Target, a retrotransposon gag domain-containing protein from Colocasia esculenta: MQTHAHTQAALQAQLEAQQAQGPAQDHGGPSTMERFKRMTPHSFKGESDPLMAESWLRETKKIFRAIRCPDEDKVTLATYMLQERADVWWSSLLRTRFVDGVVGVAWDAFVRLFRARFVP

Starting nanobody: EVQLVESGGRLVRTGGSLRLSCAASGRTFGIYAMGWFRQAPGKEREVVAAILTNSGSTWHADFVKGRFTISRDNAKNTVYLQMNSLKPEDTAVYYCAADSLGTSRSYSRYWGQGTQVTVSS

Backbone model:
């Protein structure tokens, strides 16, 4: 029964990659990260076309609705999919906030910041 | 909830070296940055160094550049502060901090209990 064994191996590899960020994603059932990854979310690399940025944001929001994503997990999950220039942008913003002591970024604030950068 | 436990603070001589550790446990999903602060008697707490959990990008305050290095164990939620060329001015309680992403209603910075570093002449 190939599909179950292959699915387990793929999920295990993804969980191991995520554990480099933290130990506690295991609640006895599939974690929010596992449920998110099963929806095949797309990465965003910071492409200059604002239609690509808005499409990525809409698709990500649809996934959050489908898995009933807790609000406190949304920014972490969405930003996990940022790559290249988008990742550089986000990393710079987070470092500045940490150094300046600015409180965390909720989903609504992330959406505003993202659109200001990628969707003029 | 997240708990942070520092270790490694002790008495060292001027010019000496010391490595501090901070282990994070609990719900660490969403922690985007960890770092070190210090507070000397009568002074305000100040940021020393920071590291982003995803990219590994680091930042160091000017007063420690070239002497202190922050690093992270990618397999664990542990950060380190390697402290070289220590000066009496480095005497302080050193605190580990972690910031998490969260809702707009929550402040999500966590602090350790602190570890004392004393640099003698």
């Amino acid at each position: 029964m190939q599909t179950h064994a292959h699915t387990q191996a793929a999920l295990q590899a993804q969980l191991e990659a995520q554990q480099a960020q933290g130990p506690a994603q295991d609640h006895g059932g599939p974690s929010t990260m596992e449920r998110f990854k099963r929806m095949t979310p797309h990465s965003f690399k910071g492409e200059s076309d604002p239609l690509m940025a808005e499409s990525w944001l809409r698709e990500t929001k649809k996934i959050f609705r489908a898995i009933r994503c807790p609000d406190e997990d949304k920014v972490t999950l969405a930003t996990y999919m940022l790559q290249e220039r988008a990742d550089v942008w986000w990393s710079s913003l987070l470092r500045t906030r940490f150094v300046d002591g600015v409180v965390g970024v909720a989903w609504d604030a992330f959406v505003r910041l993202f659109r200001a950068r990628f969707v003029p | 909830e997240v708990q942070l436990v520092e270790s490694g603070g002790r008495l060292v001589r001027t010019g000496g070296s010391l490595r501090l550790s901070c282990a994070a446990s609990g719900r660490t999903f969403g922690i985007y940055a960890m770092g070190w602060f210090r507070q000397a008697p009568g002074k305000e707490r100040e940021v020393v160094a920071a590291i982003l959990t995803n990219s590994g990008s680091t930042w160091h305050a000017d007063f420690v550049k070239g002497r202190f290095t922050i690093s992270r164990d990618n397999a664990k939620n542990t950060v380190y502060l390697q402290m070289n060329s220590l000066k009496p001015e480095d005497t302080a309680v050193y605190y580990c901090a972690a910031d998490s992403l969260g809702t707009s209603r929550s402040y999500s910075r966590y602090w350790g209990q602190g570890t004392q570093v004393t640099v003698s002449s």

The site is largely helical. The binder's CDR1 lies against target Asp73, Thr76 and Leu77, CDR2 covers target Ser91, Leu94 and Arg95, and loop and framework residues together surround target Phe98. Numbering is sequential along each chain, not an antibody scheme. Structures and binding effects alike are a model's predictions, plausible but unmeasured.

## Round 1: position 32

The first replacement is tyrosine 32 to glutamine, in CDR1, where the ring rests on target Leu94. The variant scores above the start and becomes the working design. Glutamine keeps that contact and hydrogen bonds to the backbone of target Val105. The pose shifts, adding bonds to target Thr76 and Ser91, so the slimmer amide may help both directly and by reseating the binder.

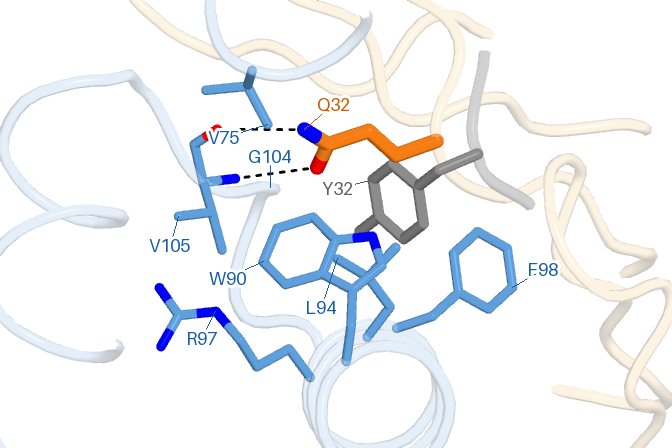
Tyrosine 32 to glutamine near target Leu94 and Val105, with the old side chain gray, the new orange and the target blue. The close-ups each come from a single predicted structure, whose polar contacts are dashed; the text goes by what most predictions agree on, which may be fewer bonds.

## Round 2: position 103

In CDR3, threonine 103 to glycine removes a side chain with no stable target contact in the working design. This is predicted to impair binding and is dropped. Glycine finds no partner either, and the binder moves, losing the hydrogen bonds just gained, which may explain the cost.

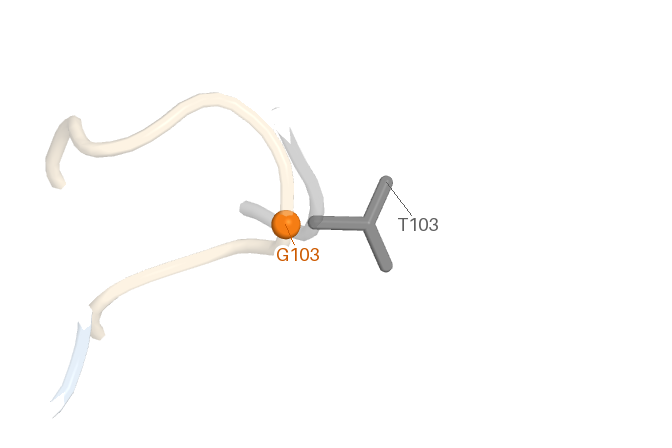
Threonine 103 to glycine, with no target residue near enough to draw.

## Round 3: positions 52 and 99

Leucine 52 to tryptophan comes with aspartate 99 to tryptophan. The CDR2 leucine touches target Ser91, Leu94 and Arg95, and the CDR3 aspartate touches target Phe98. The pair scores far below the working design. The binder cannot be placed reliably; crowding is plausible, but neither replacement can be blamed alone.

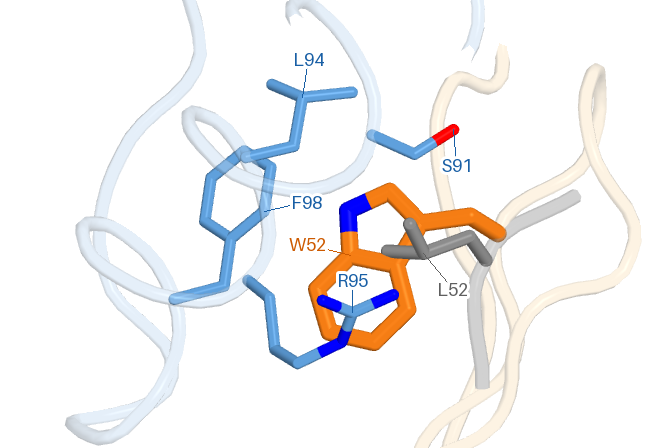
Leucine 52 to tryptophan beside target Ser91, Leu94 and Arg95.

## Round 4: position 52

Leucine 52 to arginine alters the same CDR2 contact by itself. Predicted binding is severely impaired. No dependable pose emerges, though a long cation might fit poorly beside target Leu94 and Arg95.

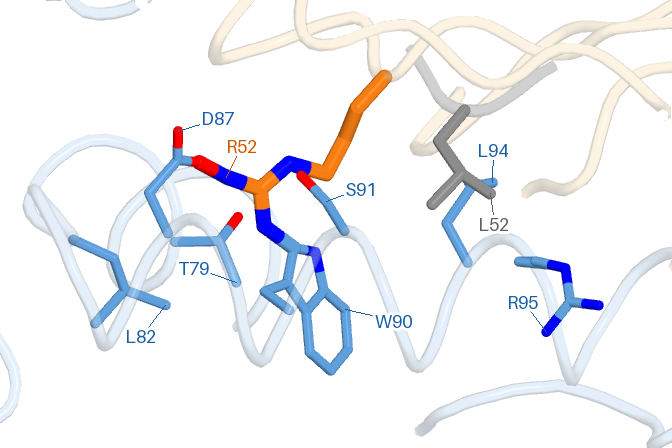
Leucine 52 to arginine among target Ser91, Leu94 and Arg95.

## Round 5: position 35

Glycine 35 to tryptophan enlarges a CDR1 residue that only grazes target Phe98. It scores far below the working design. The binder's placement becomes uncertain, perhaps because the indole takes space that the target's ring needs.

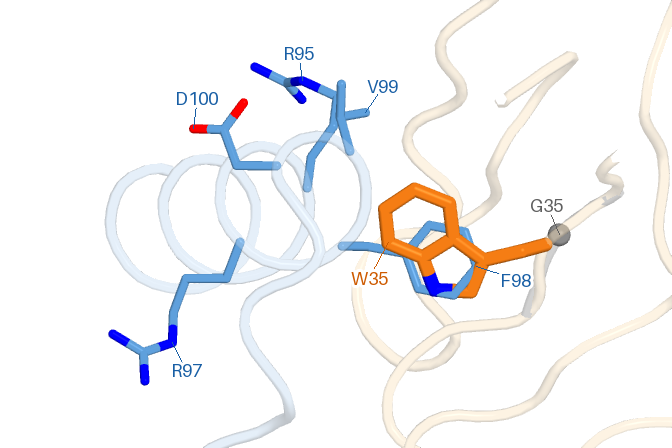
Glycine 35 to tryptophan, overlaid on the earlier pose near target Phe98 and Val99.

## Round 6: position 34

Next door, methionine 34 to glutamine changes another residue at the fringe of target Phe98. The variant scores about level and is not kept. Despite a shifted pose, glutamine is equally peripheral, suggesting that this side chain contributes little to the interface.

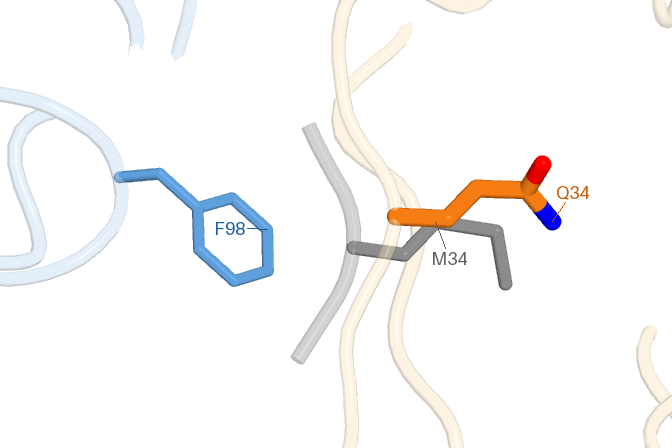
Methionine 34 to glutamine near target Phe98.

## Round 7: position 52

Leucine 52 to aspartate puts an acid where the binder meets target Ser91, Leu94 and Arg95. It scores below the working design. Aspartate forms a salt bridge with target Arg97 as the binder shifts, but this apparently cannot repay the lost leucine packing.

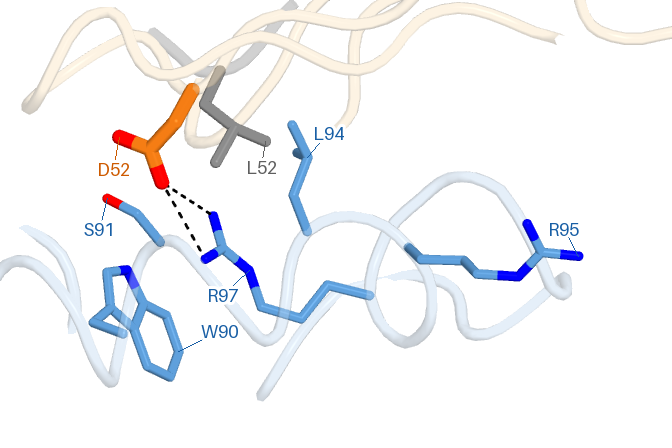
Leucine 52 to aspartate near target Leu94, Arg95 and Arg97.

## Round 8: positions 27 and 101

Arginine 27 to tyrosine is paired with leucine 101 to tyrosine. The CDR1 arginine forms a salt bridge with target Asp73 and bonds to the backbone of target Glu72; the CDR3 leucine touches target Glu72 and Ala106. Together they are predicted to improve binding, and both are carried forward.

Binder Tyr27 keeps the backbone bond, hydrogen bonds to target Asp73 and lies against target His27 and Glu72. Binder Tyr101 also rests on that glutamate. Rings with polar tips may suit this acidic patch, though their separate contributions are unknown.

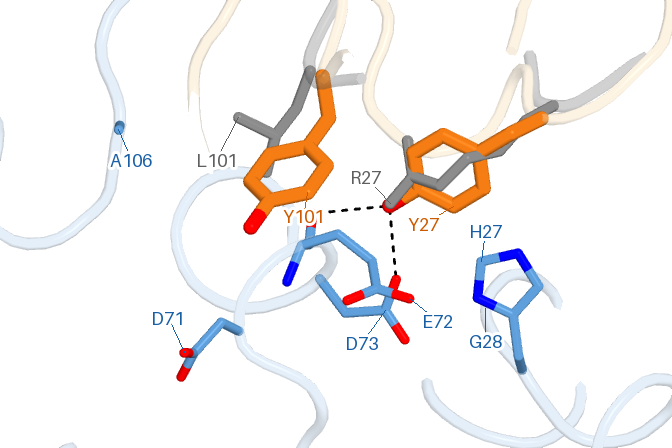
Arginine 27 to tyrosine and leucine 101 to tyrosine around target Glu72 and Asp73.

## Round 9: position 99

Aspartate 99 to glutamate lengthens the acid lying against target Phe98. The result falls far below the working design. Glutamate retains that contact and bonds to the backbone of target Gly104, which binder Gln32 stops touching. These small changes do not explain so large a loss.

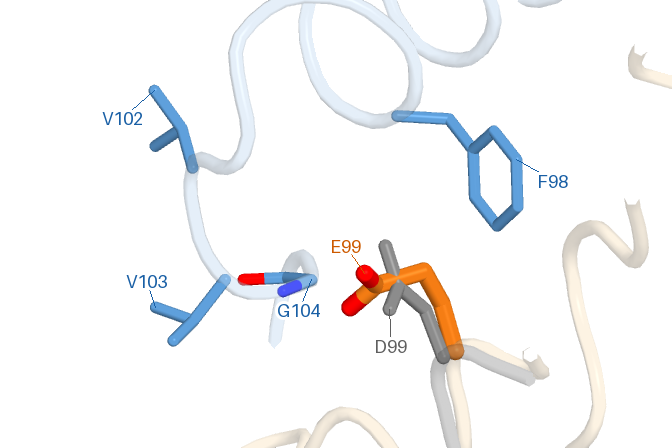
Aspartate 99 to glutamate beside target Phe98 and Gly104.

## Round 10: position 29

Phenylalanine 29 to tyrosine adds a hydroxyl to a CDR1 ring nestled among target Gly29, Met33, Asp73, Thr76 and Leu77. It is predicted to impair binding greatly. Tyrosine only brushes target Asp26 and Asp73, probably because the partly nonpolar pocket cannot accommodate its hydroxyl.

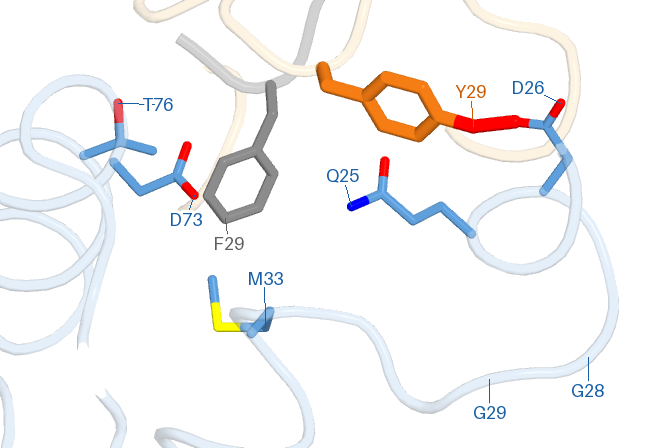
Phenylalanine 29 to tyrosine near target Met33, Asp73 and Thr76.

## Round 11: position 29

Phenylalanine 29 to methionine offers the same pocket a flexible chain. This scores below the working design. In a shifted pose, methionine holds target Asp73, Thr76 and Leu77 and reaches Leu15, but loses target Gly29 and Met33. It likely fills the space less well than the ring.

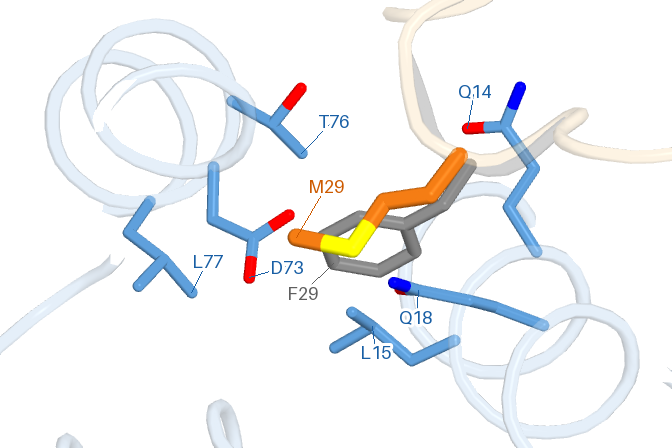
Phenylalanine 29 to methionine near target Leu15, Thr76 and Leu77, with the old binder overlaid on the new pose.

## Round 12: position 52

Leucine 52 to glutamine makes polar a side chain now resting on target Ser91 and Leu94. The variant scores far below the working design. Glutamine keeps both contacts and even hydrogen bonds to the serine, so contacts alone give no explanation; burying an amide may be costly.

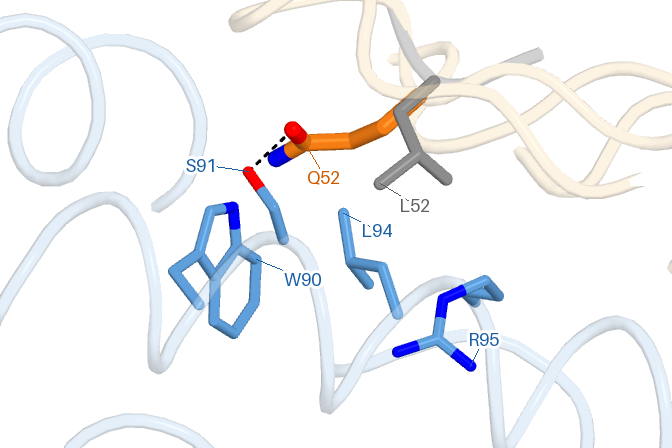
Leucine 52 to glutamine beside target Ser91 and Leu94.

## Round 13: position 103

Threonine 103 to glycine returns, now alongside binder Tyr27 and Tyr101, with the threonine still lacking a stable partner. It is predicted to improve binding and joins the working design. Glycine makes no lasting contact, but binder Asp99 gains packing against target Val103 and a bond to the backbone of target Gly104. Added flexibility may let CDR3 settle in this background, unlike in round 2.

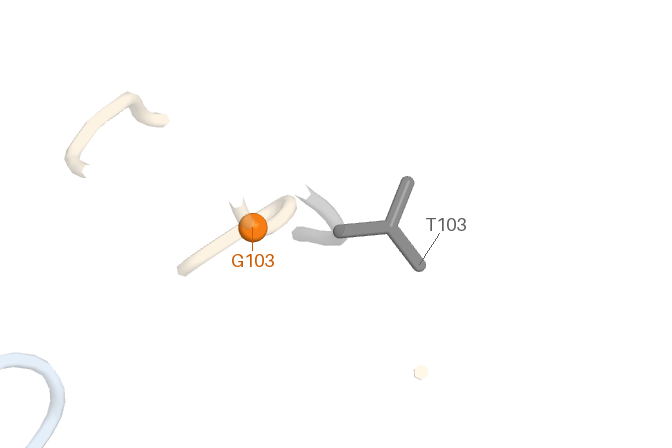
Threonine 103 to glycine, with no target residue within drawing range.

## Round 14: position 52

Leucine 52 to aspartate is repeated on the updated design, where leucine touches target Ser91, Leu94 and Arg95. Predicted binding is sharply impaired. The salt bridge to target Arg97 reappears, but the binder moves and its Asp99 loses the new backbone bond. Again, charge seems a poor substitute for packing.

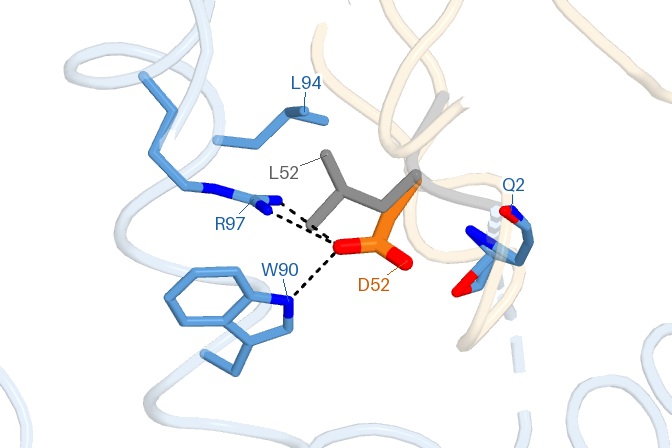
Leucine 52 to aspartate near target Leu94 and Arg97, with the old binder overlaid on the new pose.

## Round 15: position 57

In CDR2, serine 57 to lysine replaces a hydrogen bond partner of target Arg95. It scores far below the working design. Lysine loses that bond and leans on target Ser91 instead, possibly repelled by the arginine's like charge.

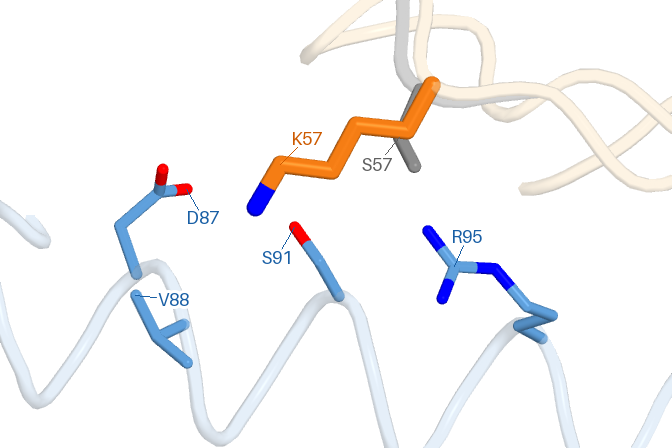
Serine 57 to lysine near target Ser91 and Arg95.

## Round 16: position 32

Glutamine 32 to histidine changes a residue that touches target Leu94, Gly104 and Val105 and bonds to the valine's backbone. The replacement is predicted to impair binding heavily. Histidine keeps target Leu94 but bonds to target Thr76 instead, while binder Tyr27 loses target Glu72. The rigid ring probably cannot reproduce glutamine's link to the target loop.

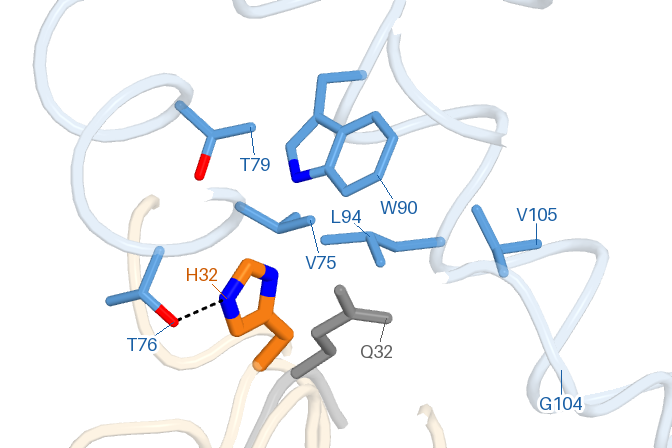
Glutamine 32 to histidine among target Thr76, Leu94 and Val105.

## The resulting design

The best design, from round 13, scores far above the start. It carries arginine 27 to tyrosine, tyrosine 32 to glutamine, leucine 101 to tyrosine and threonine 103 to glycine, and its interface is confidently predicted.

Final sequence: EVQLVESGGRLVRTGGSLRLSCAASGYTFGIQAMGWFRQAPGKEREVVAAILTNSGSTWHADFVKGRFTISRDNAKNTVYLQMNSLKPEDTAVYYCAADSYGGSRSYSRYWGQGTQVTVSS

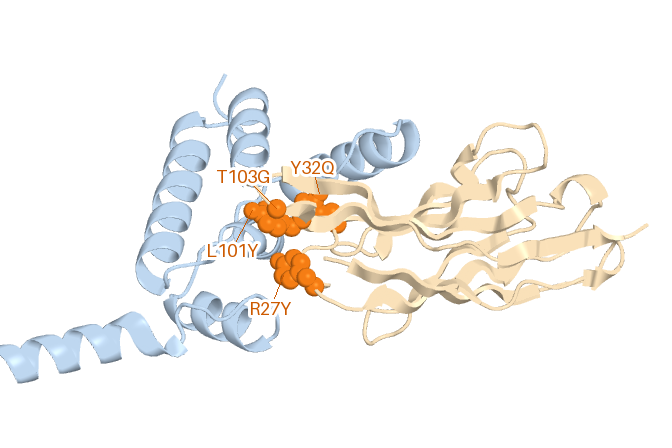
The final complex, with the target pale blue, the binder pale orange and side chains changed from the start as orange spheres.

The predictions favor nonpolar anchors in CDR1 and CDR2: binder Phe29 against target Met33, Thr76 and Leu77, and binder Leu52 against target Ser91, Leu94 and Arg95. Target Phe98 is enclosed by binder Ala33, Phe37, Ala50, Asp99 and Arg109, with Gly35 apparently leaving it room.

Around these anchors, they favor binder Gln32 and Asp99 reaching the target's loop backbone, and a small hydroxyl at binder position 57 for target Arg95. Binder Tyr27 and Tyr101, tested only together, suit the acidic patch at target Glu72 and Asp73. Glycine at binder position 103 helps only in the design carrying those tyrosines.

On the binder, the predictions argue against polar or charged residues at 52, tyrosine or methionine at 29, bulk at 35, histidine at 32, lysine at 57 and a longer acid at 99. A new hydrogen bond or salt bridge does not by itself improve predicted binding, especially when it displaces good packing.